# Reshaping a minibinder against cold shock-like protein CspB

The target is cold shock-like protein CspB from Pseudomonadota, a member of a family of small proteins that bind single-stranded nucleic acids.

Target sequence: METGTVKWFNNAKGFGFICPENGGEDIFAHYSTIQMDGYRTLKAGQQVNFDIHQGPKGNHASLIVPLDMIAIA

The binder is an 81-residue helical miniprotein that starts as: SSQKEIREEVDKMLEIVESKAKYLDKDDKEGIKLAEEVMDLLEKMKKSEEISEKAMEKAIDLFAKFIFHIFPDYFKDEYNQ

Predicted starting complex, target first:
């Protein structure tokens, strides 16, 4: 399980990219892997936990869990 | 959003395209063409005095086509699996 910050996400297209906390390549994030009730979306700057899976054309995220902003303050 | 926020989004998209284009097969002419088109548009938008909503919509569409080409398994009935 990794922690990262959403770099970019587009609701209409249903995908985006996560910048891992420990560095490395931007990780592809599809809306179907977001673990939340209701609207499955992310926002740039949002912190998330996620798993990384390696694919032939790049790494992608799964089990994406938004982090509580209150915990940051 | 403000022009500052829009320009930050353009910069992020350009970084992503450049990063993912490094993994294109040299024989993948469609992928290379898409990457070049997306990068050309984003670079022109960075140089504009003001980035319009329509230009941003076009950039997002092209960017999605490029990403769709790279990660086809996630875009439903259009892919194997």
């Amino acid at each position: 399980m990794e922690t990262g910050t959403v770099k970019w996400f587009n609701n209409a297209k249903g995908f985006g990219f996560i910048c891992p906390e420990n560095g490395g390549e931007d990780i592809f994030a599809h809306y179907s892997t977001i673990q939340m009730d209701g609207y499955r979306t992310l926002k740039a700057g949002q912190q998330v936990n996620f798993d990384i899976h390696q694919g032939p054309k790049g790494n992608h995220a799964s089990l994406i869990v938004p982090l509580d902003m209150i915990a940051i303050a | 959003s403000s022009q500052k926020e829009i320009r930050e989004e353009v910069d992020k998209m350009l970084e992503i395209v450049e990063s993912k284009a490094k993994y294109l097969d040299k024989d993948d002419k469609e992928g290379i063409k898409l990457a070049e088109e997306v990068m050309d548009l984003l670079e022109k938008m960075k140089k504009s005095e003001e980035i319009s909503e329509k230009a941003m919509e076009k950039a997002i569409d092209l960017f999605a086509k490029f990403i769709f080409h790279i990660f086809p398994d996630y875009f439903k009935d259009e892919y194997n699996q």

The site lies mainly on the target's β-strands, which present W8, F15, F17, F28, H30 and H60. Around these rings are its charged residues K7, K13, E25, D26 and K57. The binder covers this surface with helix 1, helix 3 and the loop that follows helix 3.

All structures and binding effects here are computed by a model rather than measured. Each step makes one change to the template, meaning the best design so far.

## I to G at position 60

Changing I to G at position 60, in helix 3, gives a design predicted to bind more weakly. The isoleucine rests against target K13, which glycine hardly reaches. Lysine has a long hydrocarbon stem worth covering, and glycine also tends to destabilize helices, so both effects may contribute.

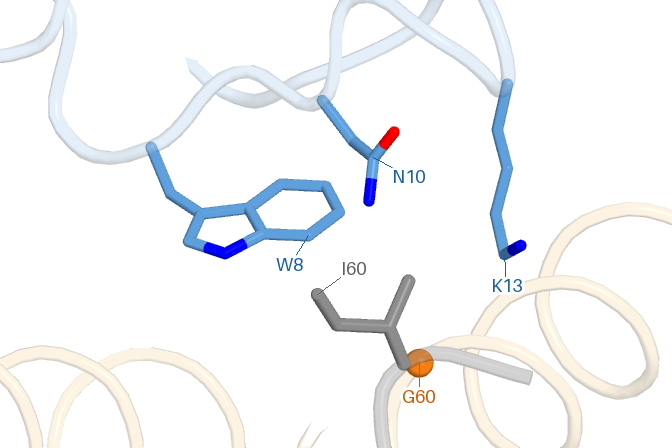
I to G at position 60, with the old side chain in gray, the new residue in orange and target W8, N10 and K13 in blue. Each close-up shows one of several predicted models, with close polar atoms joined by dashes; a bond that most other predictions lack is treated as absent in the text.

## F to Y at position 63

With F to Y at position 63, also in helix 3, the design underperforms in silico. Either ring lies against target W8 and F15, so the contacts do not explain the loss. The added hydroxyl may be costly to bury between aromatic partners.

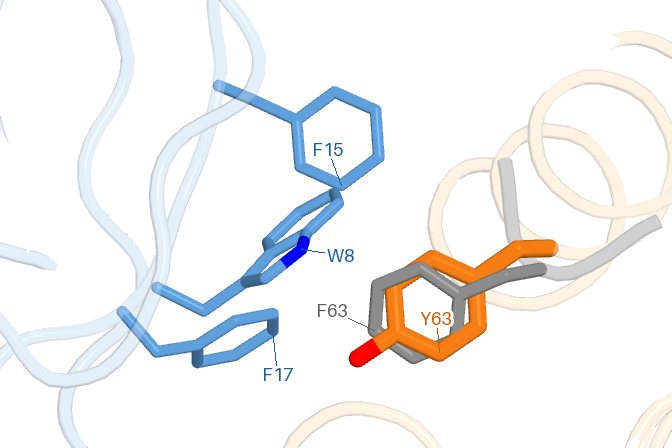
F to Y at position 63, beside target W8, F15 and F17.

## M to Y at position 13

In helix 1, M to Y at position 13 is predicted to weaken binding greatly. Tyrosine meets target W8 as methionine does, and binder I16 now joins it there. However, binder E9 loses its hydrogen bond and packing with W8, binder F71 leaves target F17, and binder E15 comes near the like-charged target D26. The stiff, bulky ring seems to unsettle an arrangement that flexible methionine accommodates.

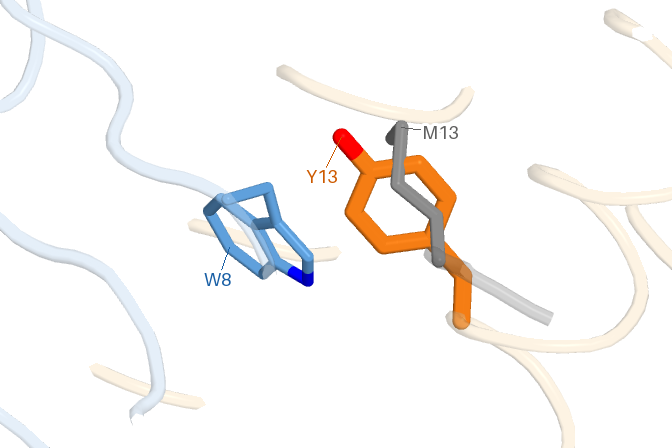
M to Y at position 13, next to target W8.

## I to V at position 70

Predicted binding is about the same after I to V at position 70, at the end of helix 3. The shorter side chain only grazes target K57, against which isoleucine rests, and binder F71 loses contact with target G58. A new salt bridge between binder K22 and target E25 may compensate. The change is not kept.

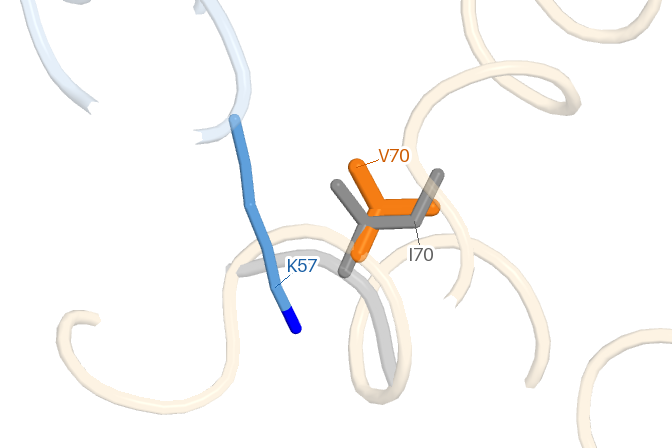
I to V at position 70, near target K57.

## K to Y at position 12

The change from K to Y at position 12 performs on a par with the template in silico. From helix 1, the lysine lies along target K7 and hydrogen-bonds to its backbone. Tyrosine spreads over target K7, W8, F17 and D26, with a hydrogen bond to D26. Its binder neighbours lose ground, though: M13 parts from W8, while E15 gives up its salt bridge to K7 and I16 its packing there. The gains and losses apparently cancel, and the template keeps lysine.

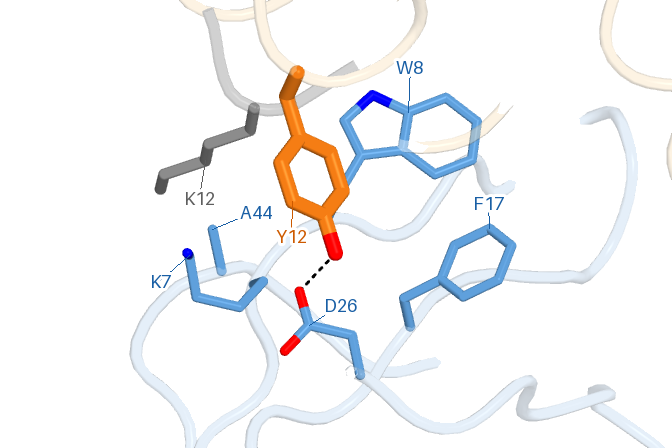
K to Y at position 12, among target K7, W8, F17 and D26.

## F to E at position 71

A design with F to E at position 71 is predicted to bind far more weakly. This loop phenylalanine sits against target F17, F28 and G58. With glutamate, the model cannot place the binder reliably, so no new contacts can be read. The likely problem is a charge that needs water replacing a ring on a nonpolar patch.

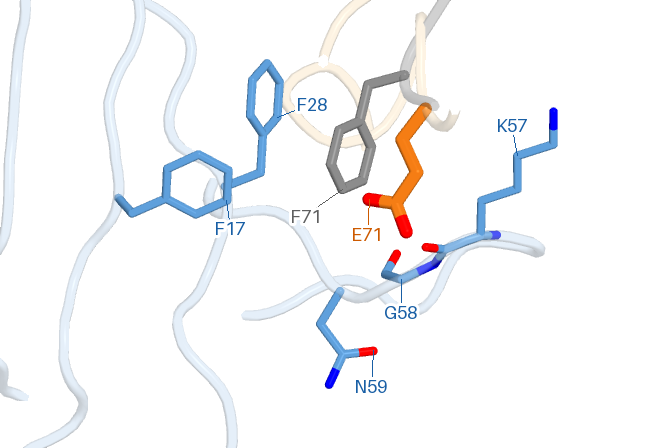
F to E at position 71, with the variant laid onto the template's pose near target F17, F28 and G58.

## D to E at position 61

Going from D to E at position 61, in helix 3, makes no appreciable difference in silico. Both acids form a salt bridge with target K13, whose flexibility probably absorbs the extra length. Aspartate stays.

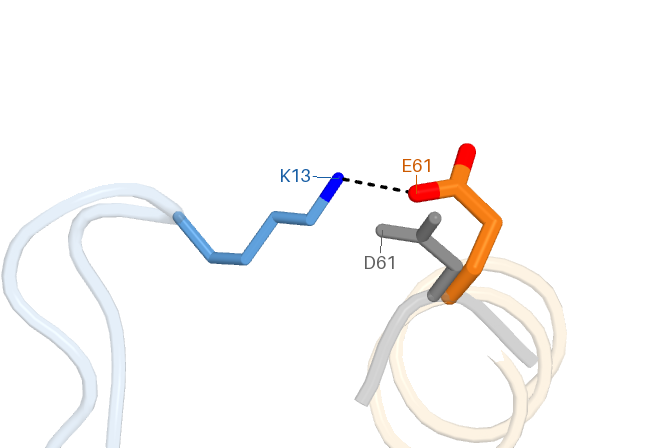
D to E at position 61, with target K13.

## I to L at position 70

With I to L at position 70, the design is predicted to bind more tightly and becomes the template. Leucine keeps the packing against target K57, which gains a backbone hydrogen bond with binder Y23 and a salt bridge with binder D25. Binder F71 meanwhile loses target F17. Moving the side chain's branch outward may help K57 settle among these polar partners, and leucine also suits a helix better than β-branched isoleucine or valine.

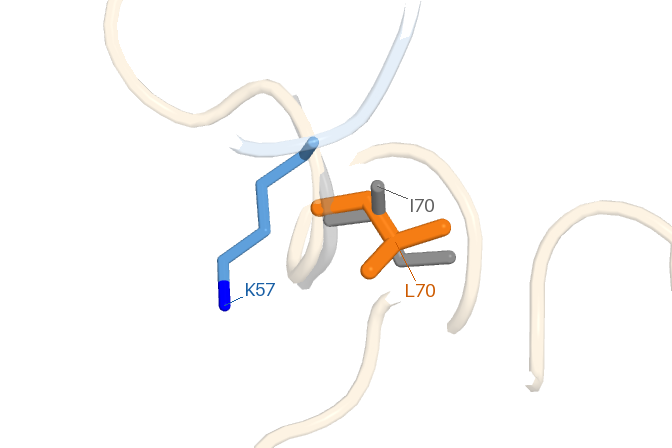
I to L at position 70, alongside target K57.

## F to Y at position 68

On the new template, F to Y at position 68 leaves predicted binding essentially unchanged. This helix 3 phenylalanine has no persistent target partner, whereas tyrosine reaches target F15. The added contact brings no evident benefit, and the change is set aside.

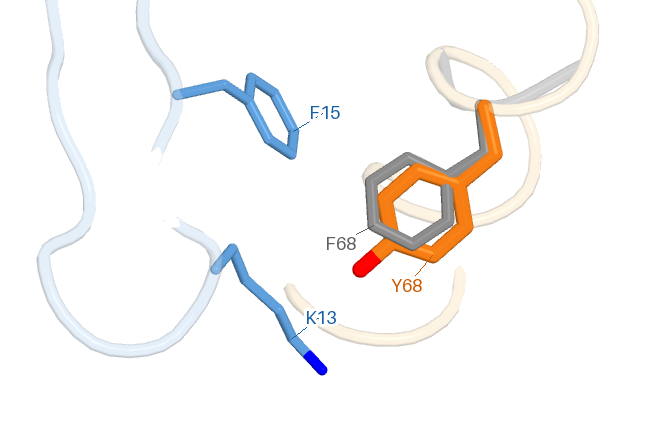
F to Y at position 68, near target K13 and F15.

## A to V at position 64

The variant with A to V at position 64 underperforms in silico. Both residues lie against target K13 and F15, so no lost contact accounts for this. Valine may crowd a close approach, or its lower helix propensity may unsettle helix 3.

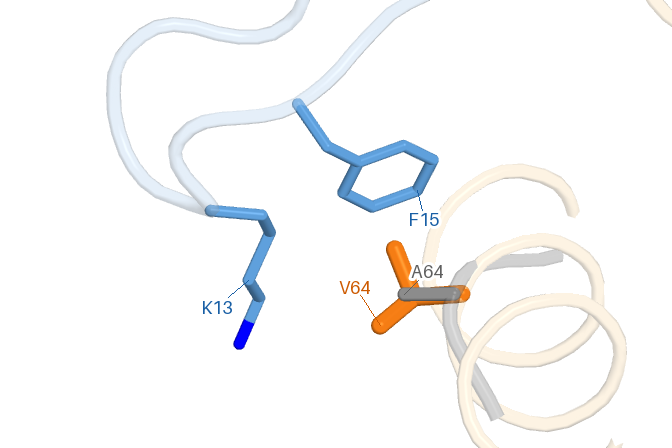
A to V at position 64, beside target K13 and F15.

## F to I at position 71

Modelled binding holds steady with F to I at position 71. Isoleucine retains the ring's contact with target F28 while the surroundings rearrange. The backbone hydrogen bond with target K57 passes from binder Y23 to binder H69, and binder P72 and F75 reach target H60 and T33, respectively. Binder Y74 comes off target F28 and H30. An aliphatic side chain thus appears adequate here, though the template keeps phenylalanine.

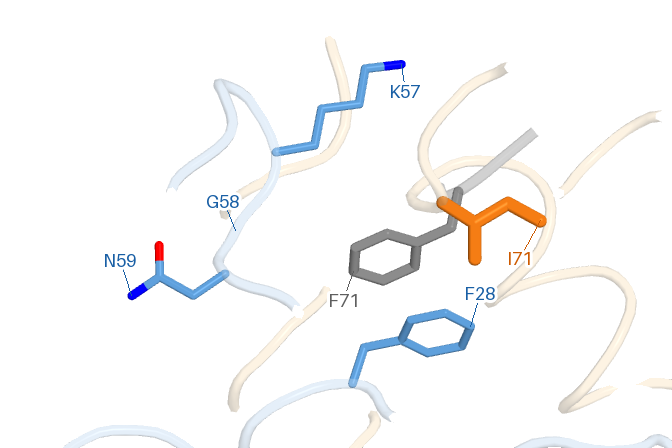
F to I at position 71, with target F28, K57, G58 and N59.

## I to E at position 60

Weaker binding is predicted for I to E at position 60. One might expect an acid to pair with target K13, but glutamate instead hydrogen-bonds to target N10 and gives up the packing on K13. That polar contact seems a poor exchange for nonpolar cover of the lysine.

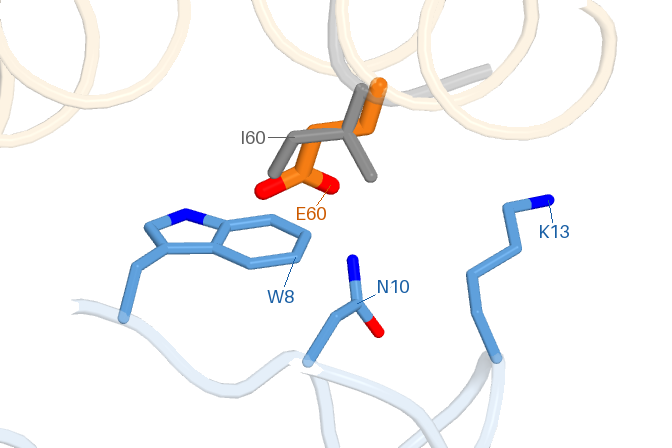
I to E at position 60, near target W8, N10 and K13.

## I to V at position 16

Trimming I to V at position 16, in helix 1, lowers predicted affinity. Valine touches the same target residues, K7 and F17, so the contacts alone give no reason. With one carbon fewer, it may fill the space between them less snugly.

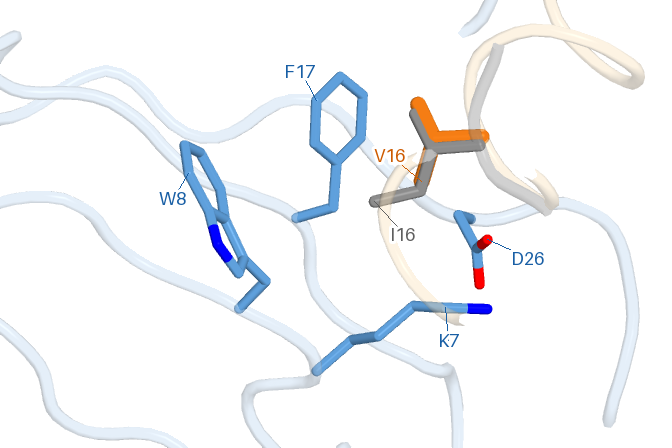
I to V at position 16, among target K7, W8, F17 and D26.

## F to Y at position 75

The design with F to Y at position 75 outperforms the template in silico and replaces it, carrying L70 along. In the loop after helix 3, phenylalanine contacts target F15, F28 and H30, yet tyrosine makes no lasting contact with the target. Instead, binder F68 gains target H30, and binder Q81 reaches target Y31. The benefit is probably indirect, with the more polar ring favoring a different arrangement of the binder's tail.

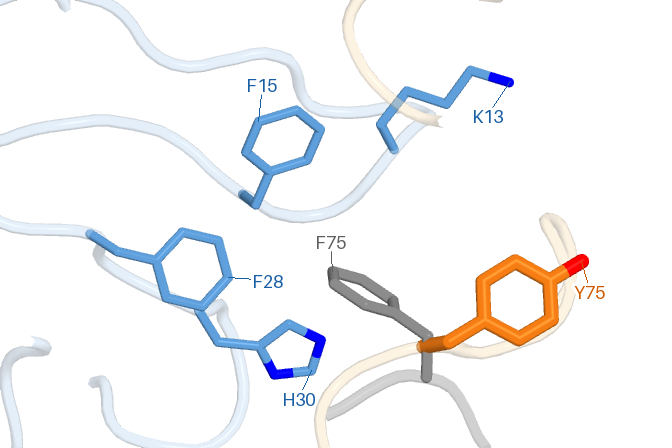
F to Y at position 75, shown with target F15, F28 and H30.

## I to Q at position 60

After I to Q at position 60, the design is expected to bind more weakly. Glutamine only brushes target N10 and K13, where isoleucine packs against K13. Since glutamine is neutral, the earlier loss with glutamate is unlikely to be a matter of charge alone.

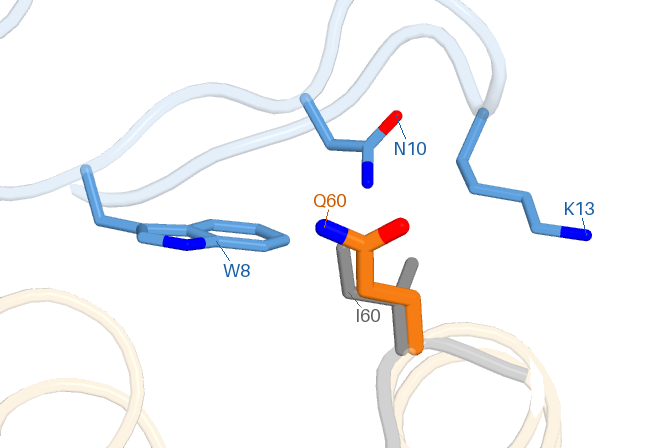
I to Q at position 60, beside target W8, N10 and K13.

## I to F at position 60

The change from I to F at position 60 underperforms by a wide margin in silico. The side chain trades target K13 for target W8, and binder E9 and M13 both lose their hold on that tryptophan. Binder E15 also nears the like-charged target D26, while binder F71 picks up target N59. Hydrophobicity alone appears insufficient here. As with tyrosine at position 13, an added ring seems to disturb the fit around W8.

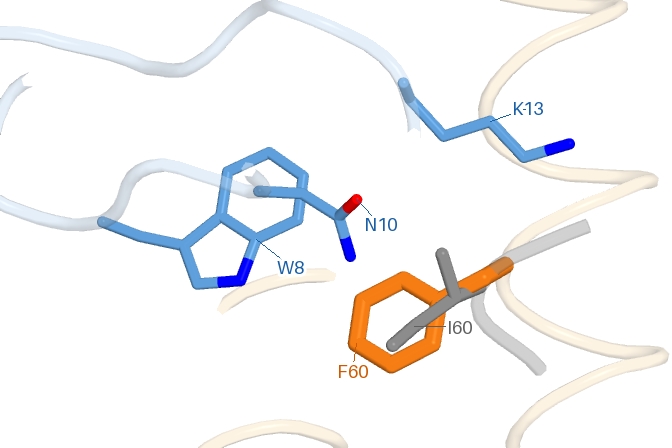
I to F at position 60, with target W8, N10 and K13.

## F to H at position 71

Predicted binding weakens with F to H at position 71. Histidine keeps the contact with target F28 but lacks the one phenylalanine makes with target G58 in this template. Taken with the isoleucine and glutamate results, this suggests that nonpolar character matters more here than having a ring.

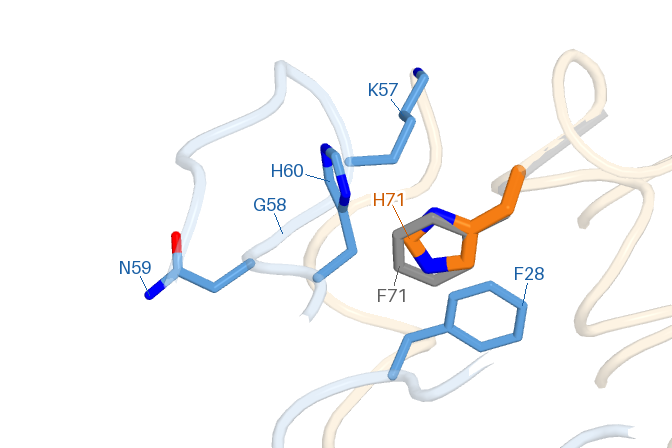
F to H at position 71, near target F28, K57, G58 and H60.

## E to Q at position 9

In helix 1, E to Q at position 9 is roughly neutral in silico. Glutamine still lies against target W8 but drops the hydrogen bond, and binder I60 gains a contact with target N10. That bond looks dispensable when the packing survives. The template keeps glutamate.

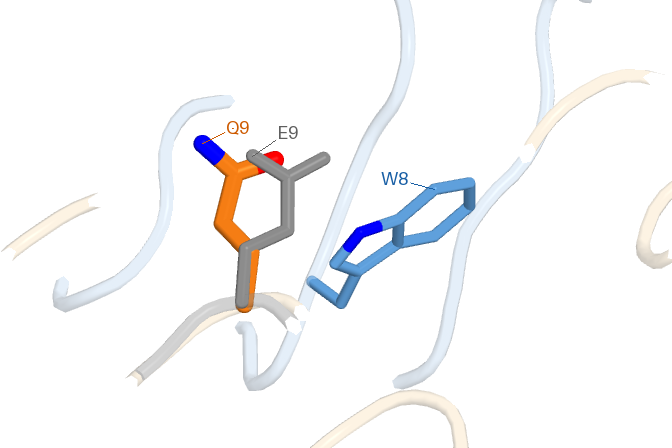
E to Q at position 9, next to target W8.

## The final design and what CspB asks of a binder

The best design carries I to L at position 70 and F to Y at position 75, and it is predicted to bind much more tightly than the starting design.

Final sequence: SSQKEIREEVDKMLEIVESKAKYLDKDDKEGIKLAEEVMDLLEKMKKSEEISEKAMEKAIDLFAKFIFHLFPDYYKDEYNQ

Its interface is modelled with confidence. Binder F68 now lies against target F15, F28 and H30. In the binder's tail, N80 makes a backbone hydrogen bond with target Y31, and Q81 rests on target Y31 and Y39.

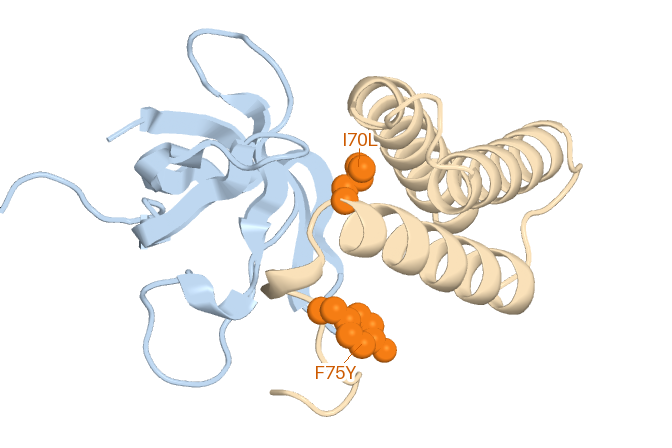
The final complex, with the target in pale blue, the binder in pale orange and the side chains changed from the start as orange spheres.

The predictions favor closely fitted nonpolar side chains over the target's aromatic face, supplied by binder M13, I16, F63, I67, F68 and F71. Among the residues tried, they prefer flexible methionine at 13, the full length of isoleucine at 16, a ring without a hydroxyl at 63 and small alanine at neighbouring 64. Position 71 accepts either phenylalanine or isoleucine. Binder I67 and Y74 also contact this face, but their preferences are untested.

At the rim, the predictions favor giving the target's lysines both a nonpolar neighbour and an acid. Target K13 has binder I60, which outperforms every replacement tried, and either D or E at 61. Target K57 has binder L70 and D25, and target K7 has binder I16 and E15. Tyrosine is preferred at binder position 75, apparently for the contacts it allows elsewhere.

The changes to avoid, on these predictions, are new bulky rings next to target W8, polar or charged residues at binder positions 60 and 71, and glycine at 60. Extra contacts alone, like those made by tyrosine at 12 or 68, need not tighten predicted binding.